# Substitutions in a minibinder modeled against ribosomal RNA large subunit methyltransferase H

The target was ribosomal RNA large subunit methyltransferase H from an unclassified Ferrovum.

Target sequence: MPNWVTLVQEEYLSRLPKDFSVELIEIKPEVRTSGRTTEQILENEAKRITQSLKKDHLTVVLDERGRSISTMQLASLIKDEEELGRSIDFIIGSADGLHHSIKQLANLTITLSPFTLPHGMVRAILCEQLYRSYTILQGHPYHRE

Starting binder sequence: QPPPPYSPLERFLQSYREYQELEASGLRDGAARRRAAELARLFSDPDVVRKQVIFTLPPRGSEEGRRARRRQ

Computed backbone of the complex, before any changes:
Amino acid sequence: MPNWVTLVQEEYLSRLPKDFSVELIEIKPEVRTSGRTTEQILENEAKRITQSLKKDHLTVVLDERGRSISTMQLASLIKDEEELGRSIDFIIGSADGLHHSIKQLANLTITLSPFTLPHGMVRAILCEQLYRSYTILQGHPYHRE
Amino acid sequence: QPPPPYSPLERFLQSYREYQELEASGLRDGAARRRAAELARLFSDPDVVRKQVIFTLPPRGSEEGRRARRRQ
């Protein structure tokens, strides 16, 4: 049975060249035990997120309530951070959400869609948009604007 | 000549719209029920939706990014 999100993710990430490599880090889910609240689960997962983040990276949270950002604005963000020599960490919460402490530490909180989207679709859209941003920065015909 | 195939993201979005239309129809047909179940699994896979994820993009041409990509 195909994992559609993984298929779309791999399709776009595999198109990226060696000098525009996106690394995926999946955070180990907290084991759900009797008596733990969603808040406790998310807090423990947030600790694992924080351990994977780098202080000198730009931290960008994707959340439906974030600021709307266009394709060209995303490409510009990537270009600006390249000029500063800074990596970008894009964070997508699980279907259960993302602990508020991660949103508080983020440099930016954005949305790629004005609609509420299933978690897997947000991952798929980000992967396509990262590839599209690369093509914009290279003048590649994939993006026609 | 046939139109070019949709992109992977476009196919994913079409599948989502198809699922919404099937649900709205009431799923009275066995074929419709089977298709809706197939599509639902694509959007709710727990191995995907349970995970917090980080996508890290290093600056183009960085030594760290170049070395990591060559190893991968």

Every structure and every judgment of binding here came from computation rather than experiment.

## Step 1: Gln52→Ile

The binder's loop residue Gln52 lay against the target's Ile27 and Ile49 and hydrogen-bonded to Glu45, Ser94 and Gly97. The predicted effect of Gln52→Ile, judged against the template (the best design so far), was neutral, so the template stood. Isoleucine kept a backbone bond to the target's Ile27 and reached Leu98, perhaps offsetting the lost polar bonds with nonpolar contact.

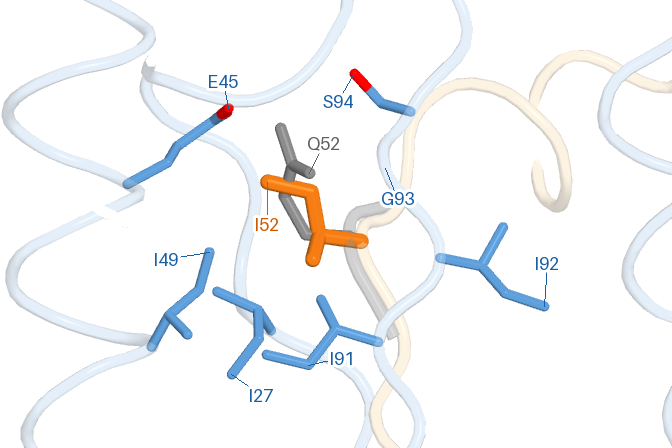
Gln52→Ile near the target's Ile27, Glu45 and Ile49, with the old side chain gray, the new one orange and target residues blue. Each close-up shows one of several predicted models, with close polar atoms joined by dashes; the text counts only contacts that most of the models share.

## Step 2: Phe12→Leu, Phe43→Val and Gln52→Ile

In the binder's first helix, Phe12 touched the target's Trp4, Met121 and Ala124. Phe43, in the second helix, had no consistent partner, and Gln52 sat as before. Modeling suggested that the triple variant retained its affinity, and it was not adopted. Leu12 exchanged the target's Ala124 for Val8, Val43 grazed Pro118 and its surroundings, and Ile52 again reached Leu98. Their separate effects were unresolved.

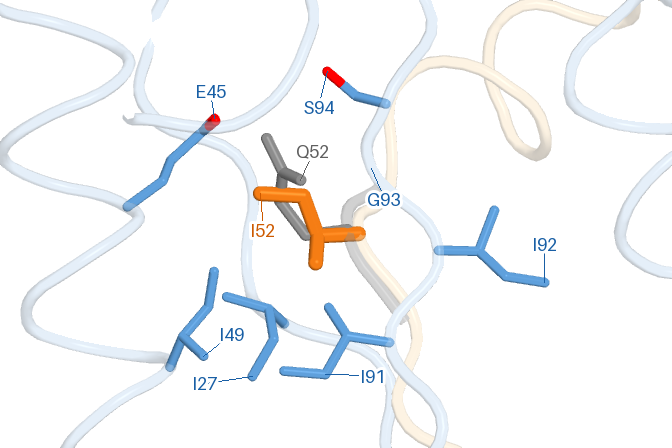
Gln52→Ile beside the target's Ile27, Ile49 and Ser94.

## Step 3: Val48→Ile

Val48, in the binder's third helix, rested against the target's Val5 and Arg123. With isoleucine there, the binder was predicted to be as tight as the template, which was kept. Ile48 added contact with the target's Asn3 and a backbone bond to His119. The extra carbon apparently fitted without adding much.

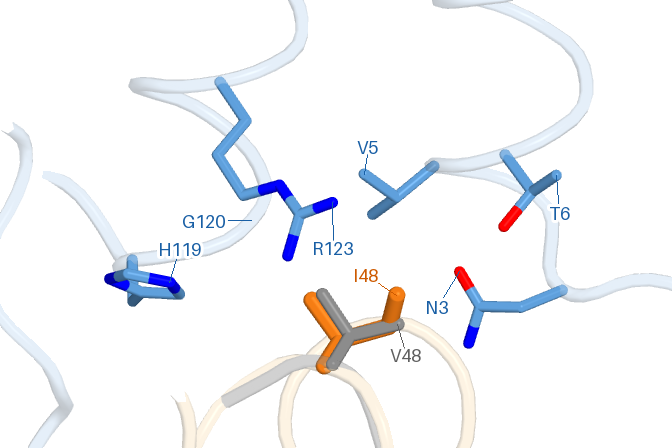
Val48→Ile near the target's Asn3, Val5 and Arg123.

## Step 4: Leu42→Gln

Leu42, in the binder's second helix, leaned on the target's Trp4. Per the model, Leu42→Gln probably did not alter affinity, and the template stayed. Gln42 formed hydrogen bonds to the target's Asn3 and Trp4, but the binder's Asp45 lost its own bond to Asn3, suggesting an even trade.

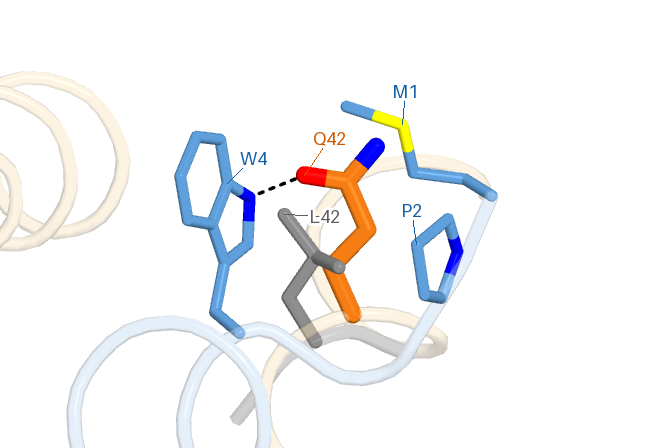
Leu42→Gln beside the target's Met1, Pro2 and Trp4.

## Step 5: Arg69→Gln

Arg69, in the binder's fourth helix, touched the target's Lys18 and Asp19. Predicted binding was unaffected by Arg69→Gln, which was set aside. Glutamine left the target's Asp19 and bonded to the Lys18 backbone, so a positive charge seemed dispensable here.

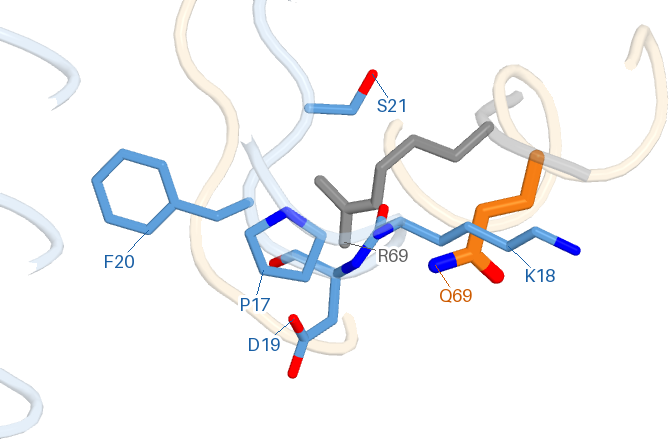
Arg69→Gln near the target's Lys18, Asp19 and Phe20.

## Step 6: Leu9→Glu

Leu9, in the binder's first helix, contacted the target's Tyr12, Ala124 and Glu128. The computed verdict on Leu9→Glu was improved binding, and this variant became the template. Glu9 formed a salt bridge with the target's Arg15, despite lying near the like-charged Glu11. Meanwhile the binder's Phe12 and Tyr16 gained contact with the target's Ile125, and its Tyr19 with Leu117. Both the charge pair and the reseated helix may have contributed.

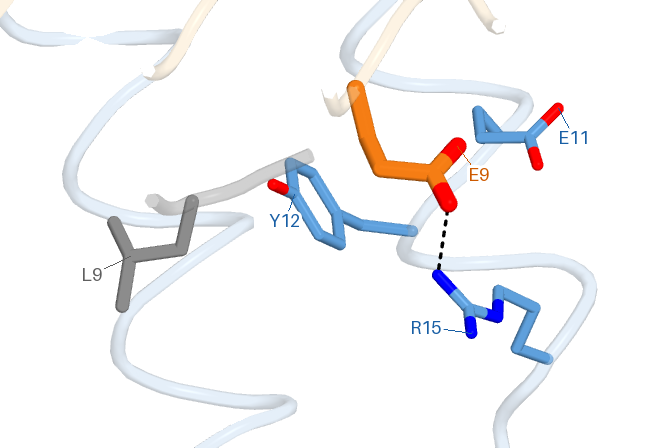
Leu9→Glu near the target's Glu11, Tyr12 and Arg15, with the old binder laid onto the new pose.

## Step 7: Leu13→Arg, Leu42→Asp and Lys51→Glu

The binder's Leu13 touched the target's Glu128, Leu42 now only brushed Trp4, and the loop residue Lys51 formed a salt bridge with Glu26. The combined effect on predicted binding was neutral, leaving the template in place. Asp42 lay against the target's Trp4, while Arg13 and Glu51 approached like charges at Arg132 and Glu26. Glu51 also paired with the target's Arg123, which may have compensated.

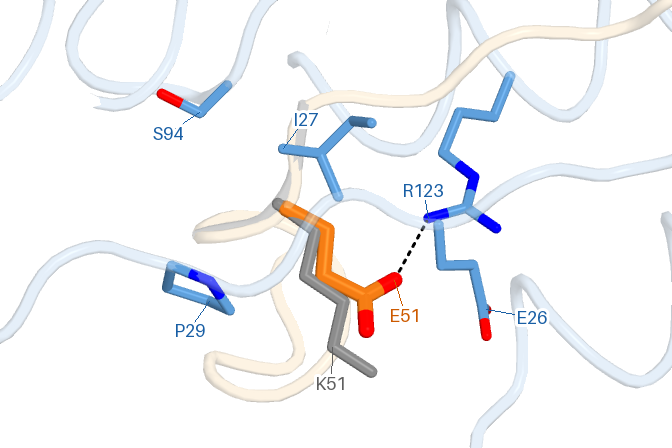
Lys51→Glu near the target's Glu26, Pro29 and Arg123.

## Step 8: Gln52→Ile

In the template carrying Glu9, Gln52 still bonded to the target's Glu45, Ser94 and Gly97. Modeling suggested that, upon Gln52→Ile, the binder retained its affinity, and glutamine was kept. Isoleucine once more reached the target's Leu98. This partly polar, partly hydrophobic site seemed to accept either chemistry.

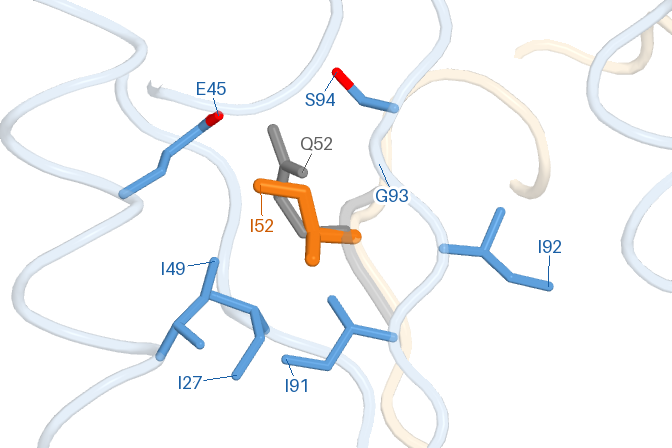
Gln52→Ile among the target's Ile27, Glu45, Ile49 and Ser94.

## Step 9: Val48→Glu

The binder's Val48 touched the target's Val5 and Arg123, bonding to the latter through its backbone. The Val48→Glu variant was expected to bind as tightly as the template and did not replace it. Glu48 gained a salt bridge with the target's Arg123 and a hydrogen bond to Asn3, plausibly canceled by the loss of Val5 and the nearness of Glu26.

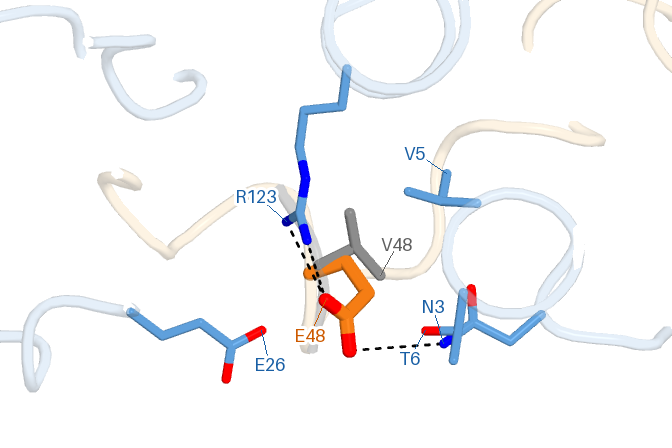
Val48→Glu near the target's Asn3, Glu26 and Arg123.

## Step 10: Ala40→Gln, Arg50→Ile and Leu57→Glu

The binder's Ala40 met the target's Pro118, Arg50 skimmed Pro29 and Ser94, and the strand residue Leu57 nestled against Phe20 and Ile78. Per the model, these substitutions together probably lowered affinity sharply, and they were dropped. The variant could not be placed reliably on the target, so its contacts were unknown. Burying a charge at position 57 was a plausible cause, but none of the three was tested alone.

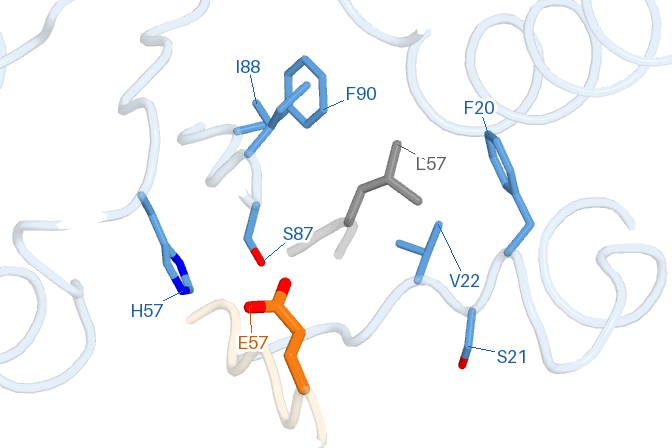
Leu57→Glu near the target's Phe20, Val22 and Ile88, with the variant laid onto the earlier design's pose.

## Step 11: Lys51→Glu

Here Lys51→Glu was examined alone, replacing a binder residue that touched the target's Pro29 and paired with Glu26. Predicted binding was greatly diminished, and lysine stayed. Glu51 faced the target's Glu26 without the salt bridge to Arg123 seen in step 7. Uncompensated repulsion could explain the difference, although the binder's first helix also shifted its contacts.

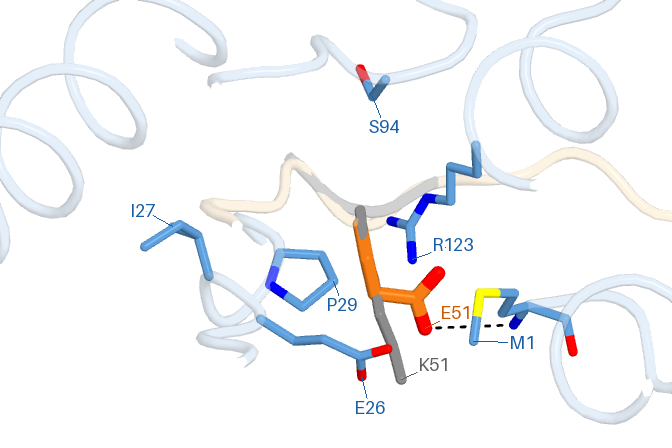
Lys51→Glu beside the target's Glu26 and Arg123.

## Step 12: Leu42→Gln, Leu57→Tyr and Ala68→Ile

The binder's Leu42 grazed the target's Trp4, Leu57 contacted Phe20 and Ile78, and Ala68, in the fourth helix, had no lasting partner. The computed verdict was improved binding, and all three substitutions entered the template. Tyr57 kept leucine's contacts and added the target's Val22 and Leu130, Ile68 reached Ser21 and Glu23, and Gln42 remained marginal. Fuller packing by the two enlarged side chains was a likely reason, though neither was isolated.

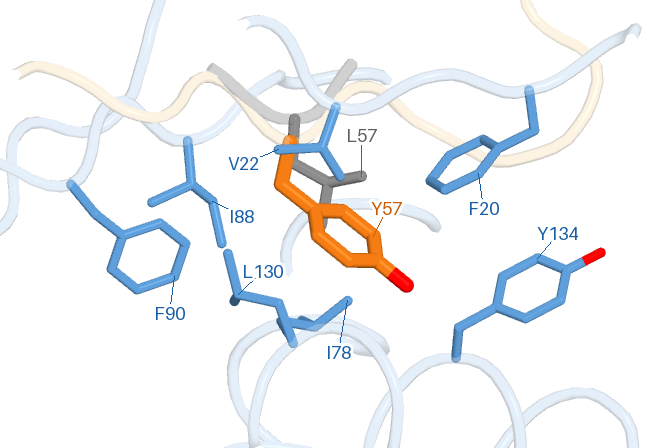
Leu57→Tyr among the target's Phe20, Val22, Ile78 and Leu130.

## Step 13: Phe43→Ile

The binder's Phe43 now sat against the target's Trp4, Val5, Gly120 and Met121, with a backbone bond to Gly120. The predicted effect of Phe43→Ile was a reduction in binding, and it was rejected. Isoleucine made only glancing contact with the target's Pro118, apparently unable to replace the broad ring. Valine may have been tolerated in step 2 because Phe43 was not then engaged.

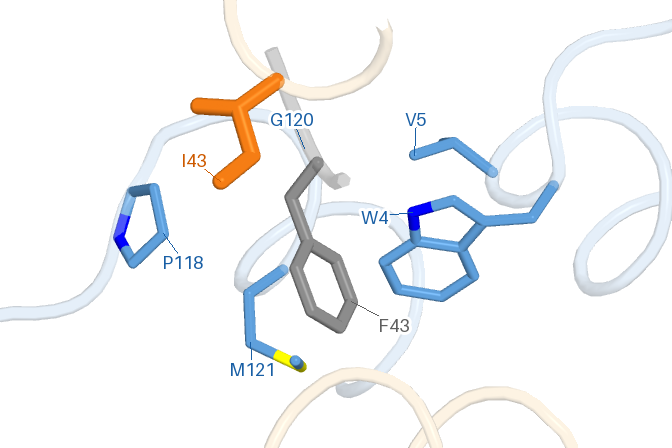
Phe43→Ile near the target's Trp4, Val5, Pro118 and Met121.

## Step 14: Glu9→Leu

The binder's Glu9 hydrogen-bonded to the target's Glu11 and Tyr12 and paired with Arg15. Modeling suggested that, upon reversion to leucine, the binder lost affinity, so glutamate remained. Leu9 touched the target's Tyr12 and Glu128 but made none of those polar bonds, and the binder's Phe43 lost its bond to Gly120. Together with step 6, this supported a preference for an acid near the target's Arg15.

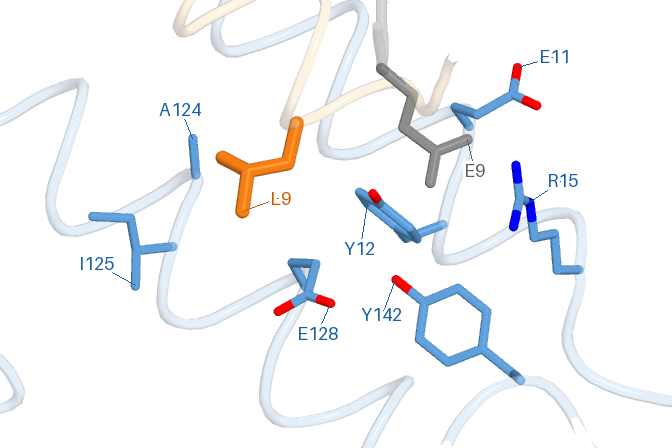
Glu9→Leu near the target's Tyr12, Arg15 and Glu128.

## Step 15: Pro58→Thr

Pro58, just beyond the binder's strand, lay against the target's Phe20 and Ser21. The Pro58→Thr variant was predicted to be as tight a binder as the template and was not carried forward. Threonine, which has the backbone NH that proline lacks, bonded to the target's Ser21 backbone and to Ser87. Contacts lost by the binder's Tyr57 and Arg60 may have balanced these gains.

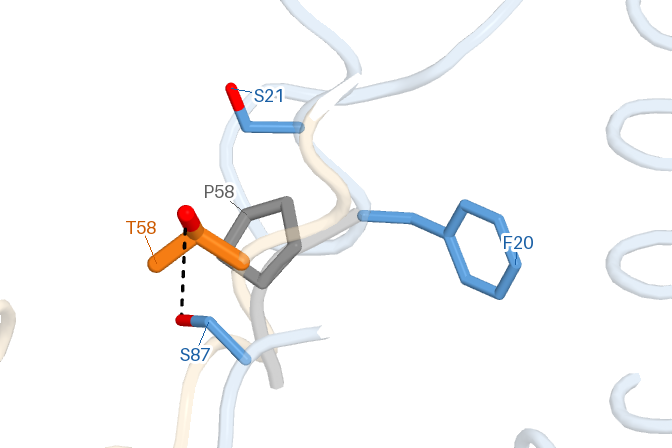
Pro58→Thr beside the target's Phe20, Ser21 and Ser87.

## Step 16: Arg69→Leu

The binder's Arg69 now bonded to the backbone of the target's Pro17 and Phe20 and touched Lys18 and Ser21. Per the model, Arg69→Leu probably boosted affinity, and the variant became the template. Leucine settled against the target's Asp19, Phe20 and Ser21. Since glutamine had been neutral on an earlier template, nonpolar contact seemed a likelier explanation than removal of the charge alone.

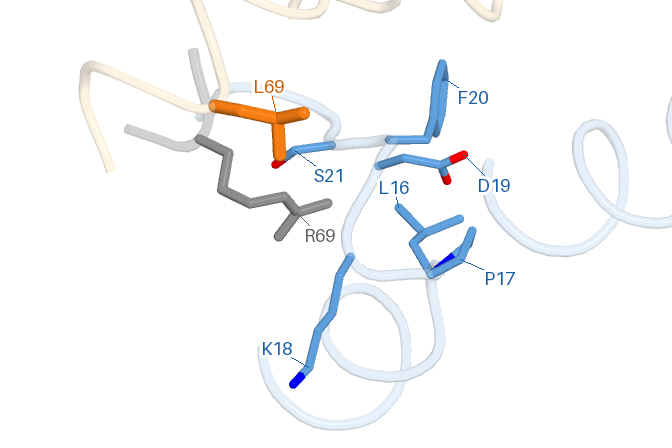
Arg69→Leu near the target's Asp19, Phe20 and Ser21.

## Step 17: Thr56→Arg

Thr56, in the binder's strand, paired with the backbone of the target's Glu23 and hydrogen-bonded to Asp89. Predicted binding was diminished by Thr56→Arg, and threonine was retained. Yet arginine kept the backbone pairing, formed salt bridges with the target's Glu23 and Asp89, and bonded to Ser52 and His57. These contacts did not explain the loss.

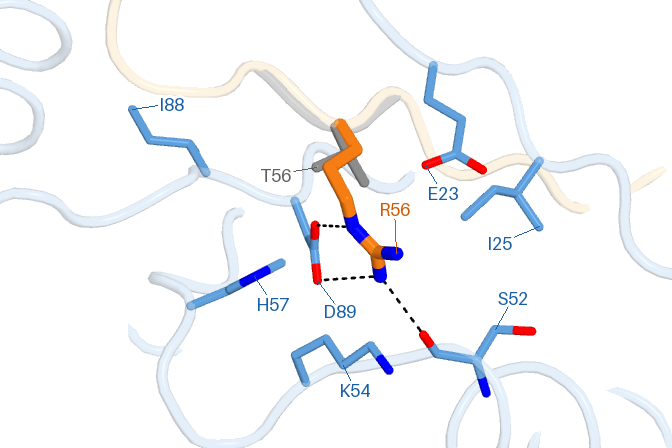
Thr56→Arg near the target's Glu23, His57 and Asp89.

## The resulting design

The best design emerged from step 16 and carried Leu9→Glu, Leu42→Gln, Leu57→Tyr, Ala68→Ile and Arg69→Leu. It was predicted to bind far better than the starting design, with a confidently modeled interface.

Final binder sequence: QPPPPYSPEERFLQSYREYQELEASGLRDGAARRRAAELARQFSDPDVVRKQVIFTYPPRGSEEGRRILRRQ

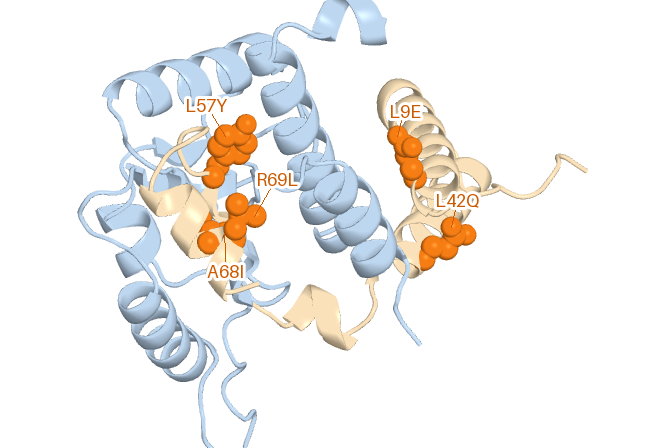
The final complex, with the target pale blue, the binder pale orange and the side chains that differ from the start as orange spheres.

## What the predictions favored

The modeled interface centered on binder residues 52 to 57, whose backbone bonded to target strands on both sides. Val53 and Phe55, never varied, supplied hydrophobic contact there. Position 57 suited a large, uncharged side chain facing the target's Phe20, Ile78 and Leu130, although tyrosine was tested only alongside other substitutions. The binder's Arg60, also unvaried, paired with the target's Glu82.

Single substitutions gave the clearest guidance. The predictions favored glutamate at binder position 9 near the target's Arg15, phenylalanine at 43 against Trp4 and Met121, lysine at 51 opposite Glu26, and leucine at 69 beside Phe20. Binder positions 42, 48, 52 and 58 tolerated the alternatives tried.

The predictions argued against an uncompensated acid at binder position 51, a smaller side chain in place of an engaged Phe43, arginine at 56 and, less certainly, a charge at 57. Additional hydrogen bonds or salt bridges did not by themselves ensure better predicted binding.